Mutating an antibody against a gamma-glutamylcyclotransferase family protein

The surface under study is a short helical stretch and several neighboring loops, where arginines lie among nonpolar side chains. It belongs to a gamma-glutamylcyclotransferase family protein from Synechococcales, and the sequence may represent only one domain. The binder covering it is an antibody Fv, made of a heavy and a light variable domain.

Target sequence: MAGFNSSGDSDPQLVFVYGTLKRGMANHAQLAGTPCLGTAQLQGFSLYDLGPFPMAIATGDPQHRLEGELYAVSPQLLEQLDRFEGAPRLYQRQRQRLGDGRPVWLYVGQPRQVRHVQRIDSGRWLKPPPTSAPPGPGPSPGPKR

Starting binder: VH: EVQLVESGGGLVQPGKSLKLSCEASGFTFSSYEMHWVRQAPGRGLESVAYISSDGSTSKYADAVKGRFTVSRDNAKNLLFLQMNILKSEDTAMYYCARDYPGFDYWGQGTMVTVSS VL: DIQMTQSPSSLPASLGDRVTINCQASQDVYIFLNWYQQKPGKAPKLLIYYEKKLYDGVPSRFSGSGSGRDSSFTISSLESEDIGSYYCQQDLSLPATFGPGTKLEIK

Structure prediction before any mutation:
């Protein structure tokens, strides 16, 4: 990633995922087989456990760390992820920089959404997919489980 | 301990204006988003306005957009609803409510009657 | 805007009954679905938030369930103090919207 930007619609963009989209989690298939580029950490975010899914909140505090995985996604897949994540109503897609300077996207909530929710102090969501009661018919949109 | 007290309701003619106030106590008001909710006599609940904790963002129901303005004074623990160009369908009990996941504290309401 | 509906609009029930009220949203509201009780002449009281969590001090006979667009509220054993109106509400999209209400009556 040079400091000079090209404006091609086909350019892949880096997405940092920390919840149900991670490998082994309930919604990983939404990444459409895109290979994981590795793990990463972001500072300035606190992580909360809403039950079926986690939610990161921007804090600006460098002691607040968020662990996740990186994926290079096409602009088309990014639009699909926006719909899956219920943006902008459920999550908002936010630009951040990794420690190496590469820009990434991640999906964050708002403080009001987690005001009385348990914080995950490790910054790492490890909860196995929630056991579903037999699922209802049809797919569930947005981040679940 | 948490209290919300509305005031400023009354009888008003169509086309006129009225300003409601809500005084908050027992919590850190500036840390909470706030709402105005109304209920016409014998009817259900209708959210009319939202304001963010720092007052920088406001949202309105379509029925009141352009006529009502929500504001707050965090130094004085006050929430306001300026209601302009009042219509008979604005007749309702008006509540202020604290944003929690859900609205956990409500005032007792102030009645606004718009009648010619 | 997210439209909310409730059924039934009026619900007569006997003491000790299990009571269920249903709520539907026009769009997925995820877990951002709340339930309120309103007694005549009083402000509403929050009972359930995040779809299923009981607000502090709310009796355990009250519960919420559902997913996405379809939610329900249950009183496991109706008590005389449960008379009143019940509202679901989404607060995912602001301004929040309420269902039209369900009037619960002891017969």
């Amino acid at each position: 990633m040079a400091g000079f930007n090209s404006s091609g619609d086909s350019d892949p963009q880096l997405v940092f995922v920390y919840g149900t989209l991670k490998r082994g989690m309930a919604n990983h298939a939404q990444l459409a087989g895109t290979p994981c580029l590795g793990t990463a950490q972001l500072q300035g975010f606190s992580l909360y456990d809403l039950g079926p899914f986690p939610m990161a909140i921007a804090t600006g505090d460098p002691q607040h760390r968020l662990e996740g995985e990186l994926y290079a996604v096409s602009p088309q897949l990014l639009e699909q992820l926006d719909r899956f994540e219920g943006a902008p109503r459920l999550y908002q897609r936010q630009r951040q920089r990794l420690g190496d300077g590469r820009p990434v996207w991640l999906y964050v909530g708002q403080p009001r959404q987690v005001r009385h929710v348990q914080r995950i102090d490790s910054g790492r969501w490890l909860k196995p997919p929630p056991t579903s009661a037999p699922p209802g018919p049809g797919p569930s949109p947005g981040p679940k489980r | 301990e948490v209290q919300l007290v509305e005031s400023g309701g009354g009888l008003v003619q169509p086309g006129k204006s009225l300003k409601l106030s809500c005084e908050a106590s027992g919590f850190t008001f500036s840390s909470y988003e706030m709402h105005w909710v109304r209920q016409a006599p014998g009817r259900g609940l209708e959210s009319v306005a939202y304001i963010s904790s720092d007052g920088s963002t406001s949202k309105y129901a379509d029925a009141v957009k352009g006529r009502f303005t929500v504001s707050r004074d965090n130094a004085k623990n006050l929430l306001f609803l300026q209601m302009n160009i009042l219509k008979s369908e604005d007749t309702a009990m008006y509540y202020c409510a604290r944003d929690y996941p859900g609205f956990d504290y409500w005032g007792q309401g102030t009645m606004v009657t718009v009648s010619s | 805007d997210i439209q909310m509906t409730q059924s039934p609009s009026s619900l007569p029930a006997s003491l000790g009954d299990r009571v269920t009220i249903n709520c539907q949203a026009s769009q997925d509201v995820y877990i951002f679905l709340n339930w309120y009780q309103q007694k005549p002449g009083k402000a509403p009281k929050l009972l359930i938030y995040y779809e299923k969590k009981l607000y502090d001090g709310v009796p355990s006979r009250f519960s919420g369930s559902g997913s996405g667009r379809d939610s329900s509220f249950t009183i496991s054993s109706l008590e005389s103090e449960d008379i009143g109106s019940y509202y679901c509400q989404q607060d995912l999209s602001l301004p929040a919207t309420f269902g039209p209400g369900t009037k619960l009556e002891i017969k």

Numbering runs sequentially along each chain and follows no antibody scheme. Binder residues are marked heavy or light, and all others belong to the target. Every structure and outcome here comes from computation, not experiment.

At the start, the heavy chain faces target R112, R115 and H116. The light chain spreads over L50, P52, R89, L90, Q113 and V117, and also reaches R112 and P143. Each variant is built from, and compared with, the best design so far, called the parent. Mutations carry forward only when a variant becomes the parent.

1. The predicted binding outcome for heavy E33Q, compared with the parent, is a large loss. The glutamate, in CDR-H1, lies against target R112 and forms a salt bridge with R115. Glutamine has nearly the same shape but no charge, and the variant finds no reliable pose. Such a small change suggests that the negative charge itself matters here.

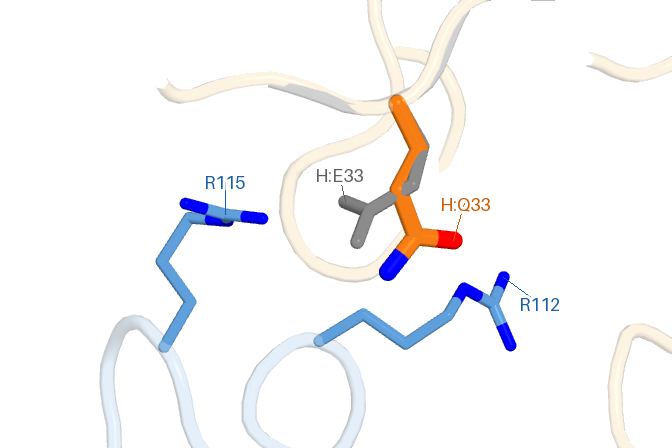
Heavy E33Q laid onto the parent's pose near target R112 and R115, with the old side chain gray, the new one orange and target residues blue. In every panel, a dashed line is a polar contact in that particular model; the text counts only contacts that most of the models share.

2. For the binder carrying heavy D99Q, predicted association with the target is disfavored relative to the parent. This CDR-H3 aspartate forms a salt bridge with target R112. With the longer, neutral glutamine, the binder cannot be placed with confidence. Again, the likely cause is an arginine deprived of an acidic partner.

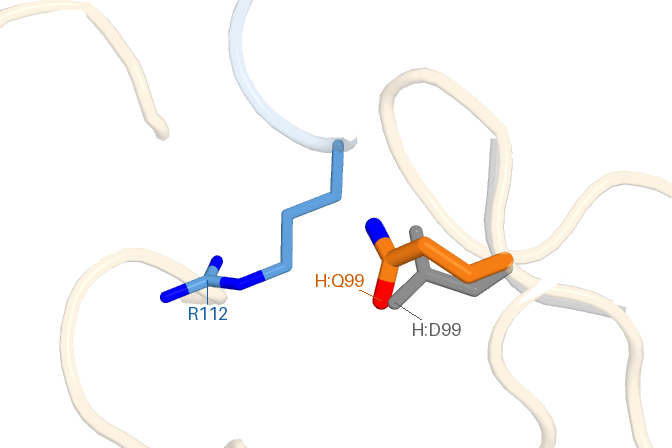
Heavy D99Q with target R112.

3. Here is the takeaway for light Q27L: predicted binding improves. The CDR-L1 glutamine hydrogen-bonds to target R89, whereas leucine only grazes it. The pose shifts, and light Y30 gains contact with S140. These contacts do not readily explain the gain, but they show that a hydrogen bond can be expendable. This variant becomes the parent.

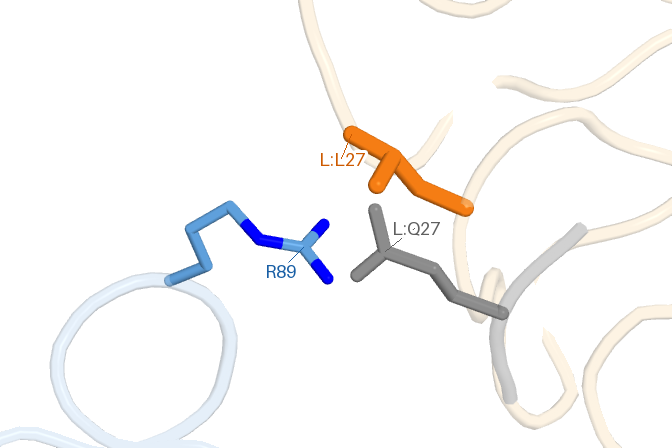
Light Q27L with target R89.

4. Heavy E33R greatly weakens predicted binding to the target. In the current parent, the glutamate both rests against target R112 and pairs with its charge. The arginine variant has no dependable pose, probably because it sets a positive charge among positive charges. Together with heavy E33Q, this argues for an acid at this position.

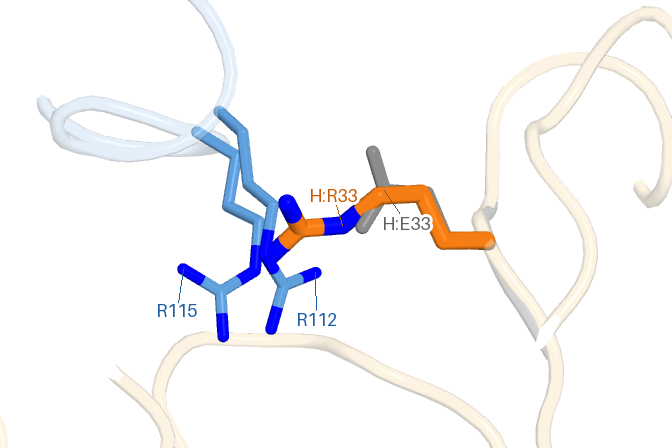
Heavy E33R laid onto the parent's pose, with target R112 and R115.

5. If heavy Y32P + light L27P + light Y30L are introduced, binding is expected to weaken greatly. In CDR-H1, proline gives up the tyrosine's contact with target H116. In CDR-L1, the other proline settles against R89, while leucine at light 30 keeps L90 and trades P139 and S140 for F53. The pose moves, light F32 leaves L90, and light Y50 loses its hydrogen bond to the Q113 backbone. Prolines restrict the backbone and may distort these loops, but the three effects cannot be separated.

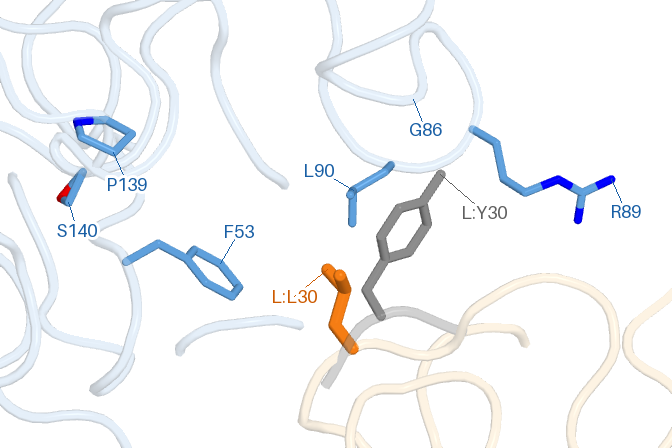
Light Y30L with target F53, G86, R89, L90, P139 and S140.

6. The predicted outcome for light D91W, set against the parent, is a gain in binding. This CDR-L3 aspartate has a salt bridge with target R115, and the tryptophan instead lies against R112 and Q113. As the pose adjusts, heavy D99 gains a backbone hydrogen bond to R115 and light D28 pairs with R145, while light Y30 leaves S140 and light I31 leaves F53. Arginine and glutamine offer methylene groups and flat ends for a ring to cover, which plausibly outweighs the lost charge pair. This variant becomes the parent, retaining light Q27L.

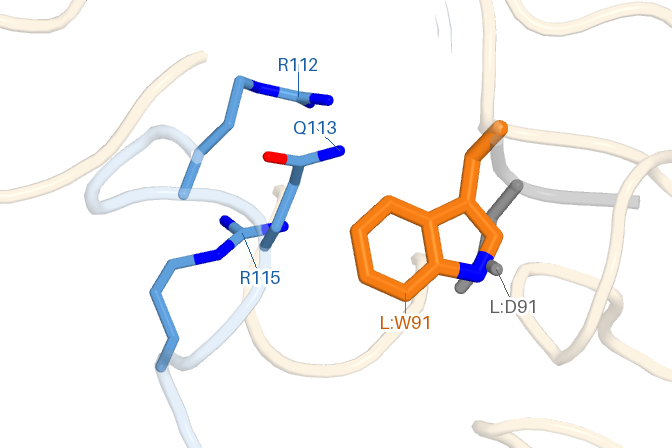
Light D91W with target R112, Q113 and R115.

7. With heavy Y100L + light D28M + light F32Q, modelled association is strongly disfavored relative to the parent. Heavy Y100 in CDR-H3 normally rests on target H116. In CDR-L1, light D28 pairs with R145 and light F32 covers L90 and Q113. The variant removes two aromatic rings and a charge together and yields no trustworthy pose, so the blame cannot be assigned.

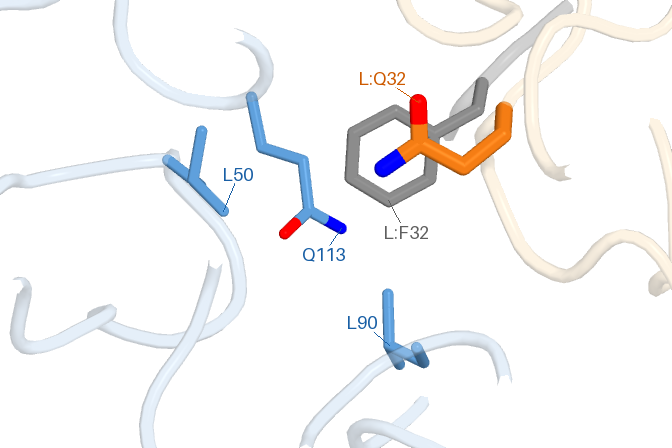
Light F32Q with target L50, L90 and Q113.

8. The takeaway for light E51W is that predicted binding deteriorates. The CDR-L2 glutamate has no consistent target contact, and tryptophan merely brushes target P143. Heavy Y100 gains a hydrogen bond to H116, but the salt bridges from heavy D99 to R112 and light D28 to R145 disappear. The ring seems to find little to cover, and removing an acid may also reduce attraction to this arginine-rich surface.

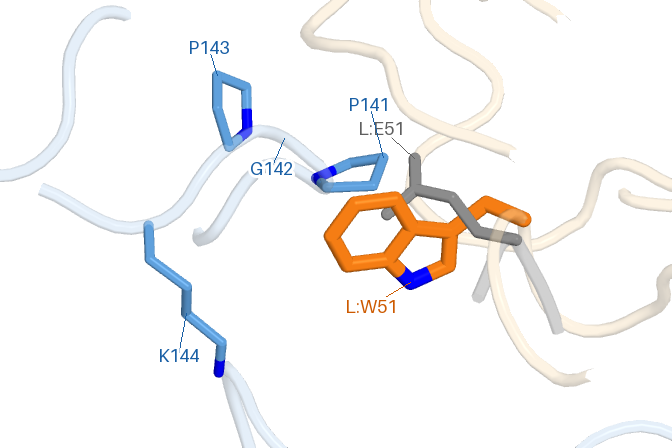
Light E51W with target P141, G142, P143 and K144.

9. Light Y30W weakens computed binding to the target. The CDR-L1 tyrosine lies against target L90 and R145, while tryptophan reaches F53, G86, L90 and G138. The pose shifts, bringing heavy S31 and heavy Y32 to R115 and light Y50 to L50. However, heavy E33 and heavy D99 both lose their salt bridges to R115, and heavy D99 also loses its backbone hydrogen bond there. The larger ring apparently gains local contact at the expense of charge pairing on the other chain.

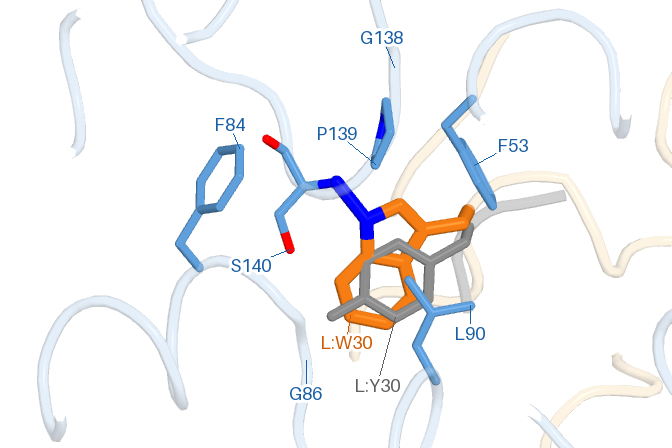
Light Y30W with target F53, F84, G86, L90, G138, P139 and S140.

10. If light Y30I is introduced, binding is predicted to weaken sharply. Isoleucine replaces the ring that meets target L90 and R145 with a shorter, branched side chain, and no convincing pose emerges. Since tryptophan also fares worse, hydrophobicity alone seems insufficient here, and tyrosine's particular size and shape probably matter.

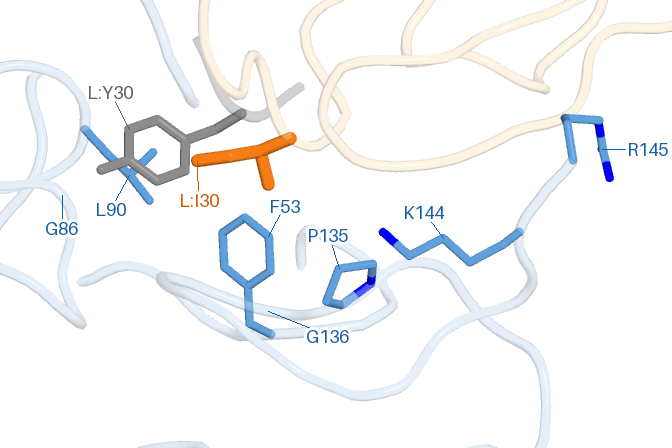
Light Y30I with target F53, G86, L90, K144 and R145 among the nearby residues.

11. The expected binding outcome for heavy Y100D + light L27A + light F32M is a large loss. In the parent, these positions rest on target H116, on R89, and on L90 and Q113, respectively. The variant swaps one ring for a small acid, trims the leucine and replaces the other ring with a flexible chain. Its placement is uncertain, so lost packing is a plausible cause that cannot be traced to one mutation.

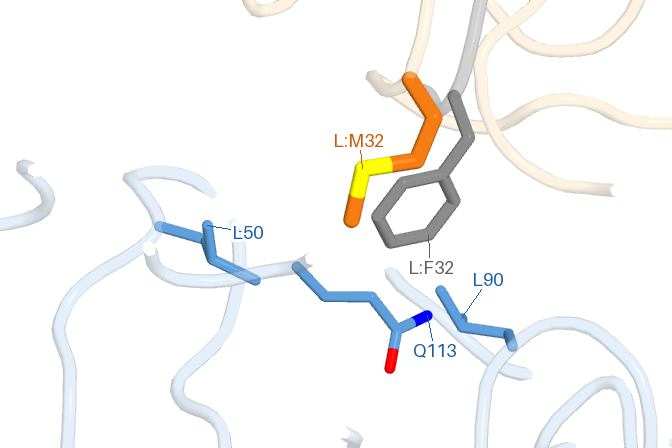
Light F32M with target L50, L90 and Q113.

12. For the binder carrying light F32T, predicted association is strongly disfavored. Phenylalanine spans target L90 and Q113, but threonine hardly reaches L90. In the shifted pose, light I31 meets F53 and light Y50 meets L50. Meanwhile heavy D99 loses its salt bridge to R115, heavy P101 leaves H116 and light L27 leaves R89. This mutation isolates the position, and suggests that the ring helps seat both chains.

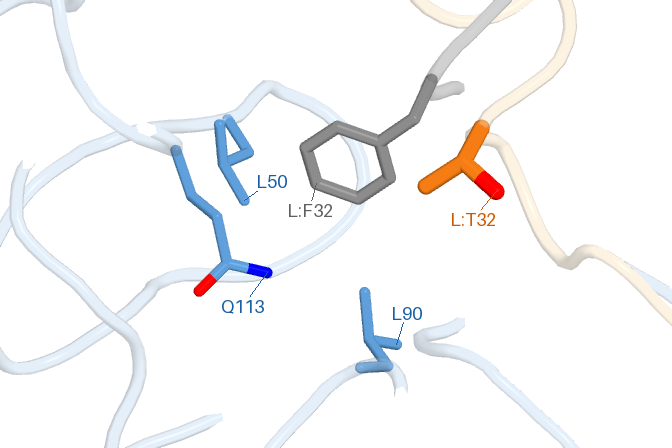
Light F32T with target L50, L90 and Q113.

13. Here is the takeaway for heavy D99I + light D28T + light Y50H: modelled binding deteriorates severely. Isoleucine forfeits the aspartate's salt bridges to target R112 and R115 and its backbone hydrogen bond, and threonine forfeits the pairing with R145. In CDR-L2, light Y50 hydrogen-bonds to the backbone of Q113 and R115 and rests on V117, whereas histidine only skims V117. Heavy E33 also loses its salt bridge to R112, although light L92 gains a backbone hydrogen bond there. The result agrees with heavy D99Q, but any of the three mutations could contribute.

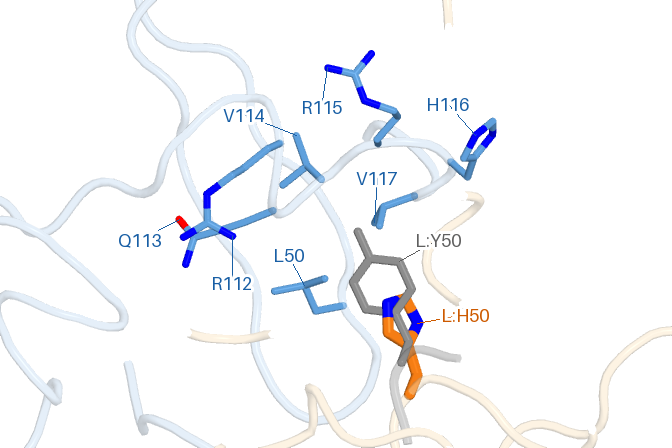
Light Y50H with target L50 and the stretch from R112 to V117.

14. Light Y50D weakens predicted binding to the target. Aspartate touches and hydrogen-bonds to target H116, replacing the tyrosine's contacts with V117 and the backbone of Q113 and R115. The pose shifts and light W91 meets H116, but heavy D99 loses its backbone hydrogen bond to R115 and light D28 its salt bridge to R145. Tyrosine probably suits this spot because it combines a broad ring with a far-reaching hydroxyl.

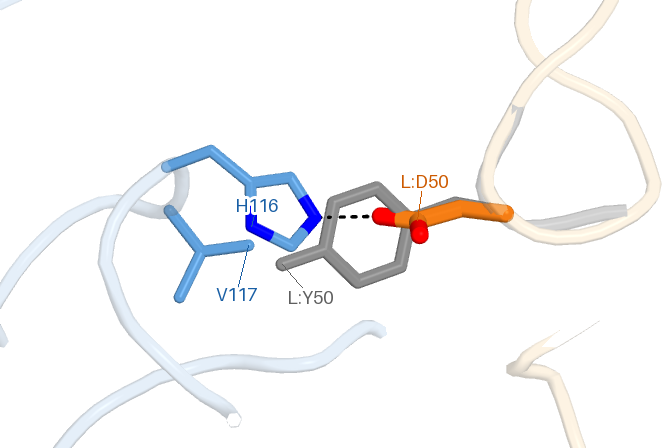
Light Y50D with target H116 and V117, the parent binder laid onto the new pose.

15. If light L27Y + light F32L + light Y49I are introduced, binding is expected to weaken greatly. Tyrosine at light 27 still rests on target R89, and leucine at light 32 keeps Q113 but loses L90. Light 49, in the framework, has no lasting target contact in either form. Heavy Y100 gains a hydrogen bond to H116, light I2 meets R89, and the light L92 backbone bonds to R112. Yet heavy E33 loses its salt bridge to R112, and heavy D99 those to R112 and R115. That disruption may explain the result, though its source is not isolated.

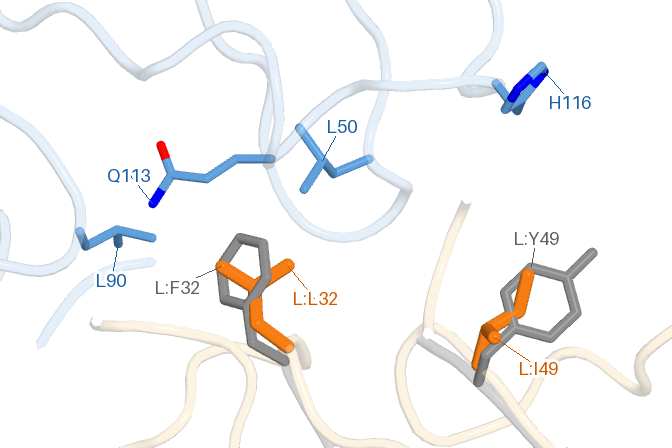
Light F32L + light Y49I with target L50, L90, Q113 and H116.

16. The computed binding outcome for heavy Y100N + light Y50I + light S93G is a large loss. Asparagine gives up target H116 and just grazes R115. Isoleucine moves onto H116, lacking the hydroxyl with which tyrosine can bond to the target backbone. Glycine, in CDR-L3, drops the serine's faint contact with R89. The pose shifts and the light L92 backbone bonds to R112, but the same heavy-chain salt bridges break as in the previous variant. Once more, the combined change seems to unseat the acids.

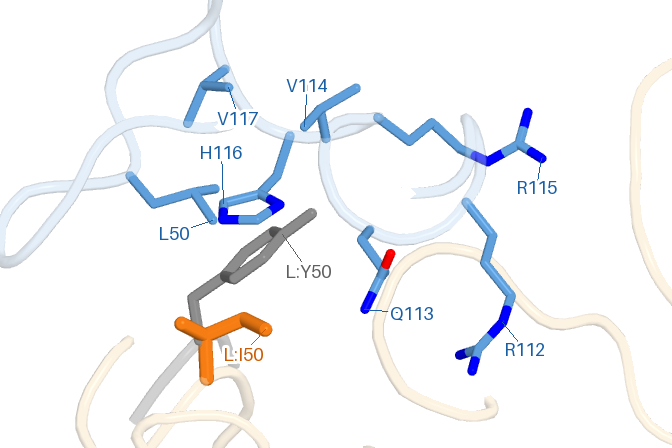
Light Y50I with target L50 and residues R112 through V117.

17. For the binder carrying light K52N + light L92I + light S93E, predicted association is favored over the parent. Light 52, in CDR-L2, makes no persistent target contact before or after. In CDR-L3, isoleucine preserves the leucine's packing against target R89 and L90, and glutamate turns the serine's marginal contact with R89 into a salt bridge. The pose shifts, light L27 leaves R89, and light D28 loses its pairing with R145. The new salt bridge is an appealing explanation, but no variant tests it alone. All three mutations are kept.

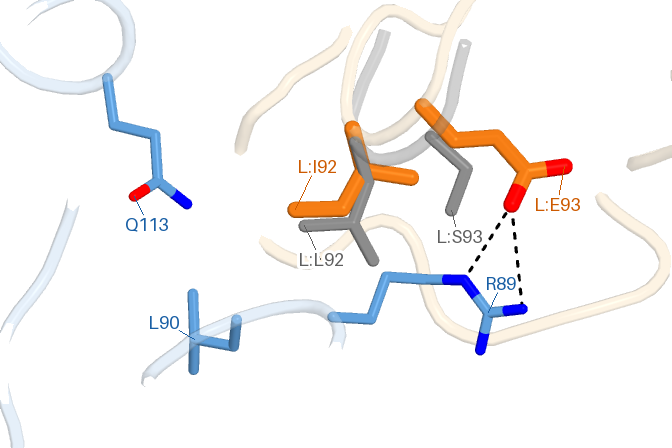
Light L92I + light S93E with target R89, L90 and Q113.

This last variant is the best overall. It carries light Q27L + light K52N + light D91W + light L92I + light S93E, with the heavy chain unchanged. Its predicted binding is far better than that of the starting binder, and its interface is modelled with confidence.

Final binder: VH: EVQLVESGGGLVQPGKSLKLSCEASGFTFSSYEMHWVRQAPGRGLESVAYISSDGSTSKYADAVKGRFTVSRDNAKNLLFLQMNILKSEDTAMYYCARDYPGFDYWGQGTMVTVSS VL: DIQMTQSPSSLPASLGDRVTINCQASLDVYIFLNWYQQKPGKAPKLLIYYENKLYDGVPSRFSGSGSGRDSSFTISSLESEDIGSYYCQQWIELPATFGPGTKLEIK

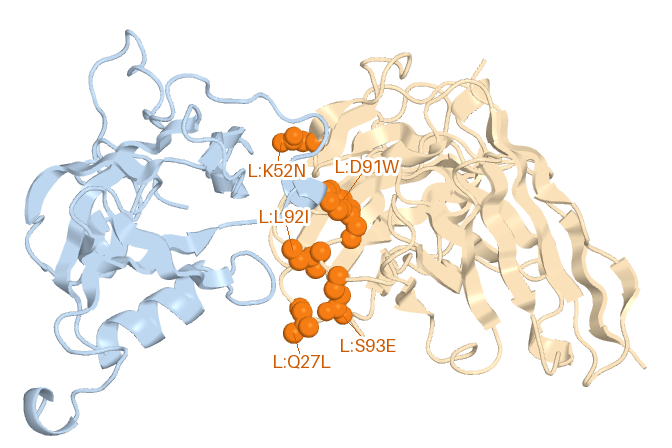
The final complex, with the target pale blue, the binder pale orange and side chains that differ from the start as orange spheres.

What does this target want from a binder? The predictions favor acids at heavy 33 and heavy 99, paired with target R112 and R115. An acid at light 93 facing R89 also fits, although its evidence comes from a combined change. The pairing of light D28 with R145 appears dispensable.

Around these charges, the predictions favor specific aromatic side chains: tyrosine at light 30 against L90, phenylalanine at light 32 across L90 and Q113, tyrosine at light 50 bonding to the backbone of Q113 and R115, and tryptophan at light 91 against Q113. Heavy Y100 and heavy P101 cover H116, though the tyrosine is only ever replaced alongside other mutations. Light I31 on L50 and P52, light I92 on R89 and L90, and light L94 on R112 supply further nonpolar contact, and leucine is preferred to glutamine at light 27.

The predictions disfavor neutralizing either heavy-chain acid, reversing the charge at heavy 33, shrinking the rings at light 30, 32 or 50, and placing tryptophan at light 30 or 51. Be especially wary of a mutation that gains contacts locally while pulling the heavy-chain acids away from R112 and R115.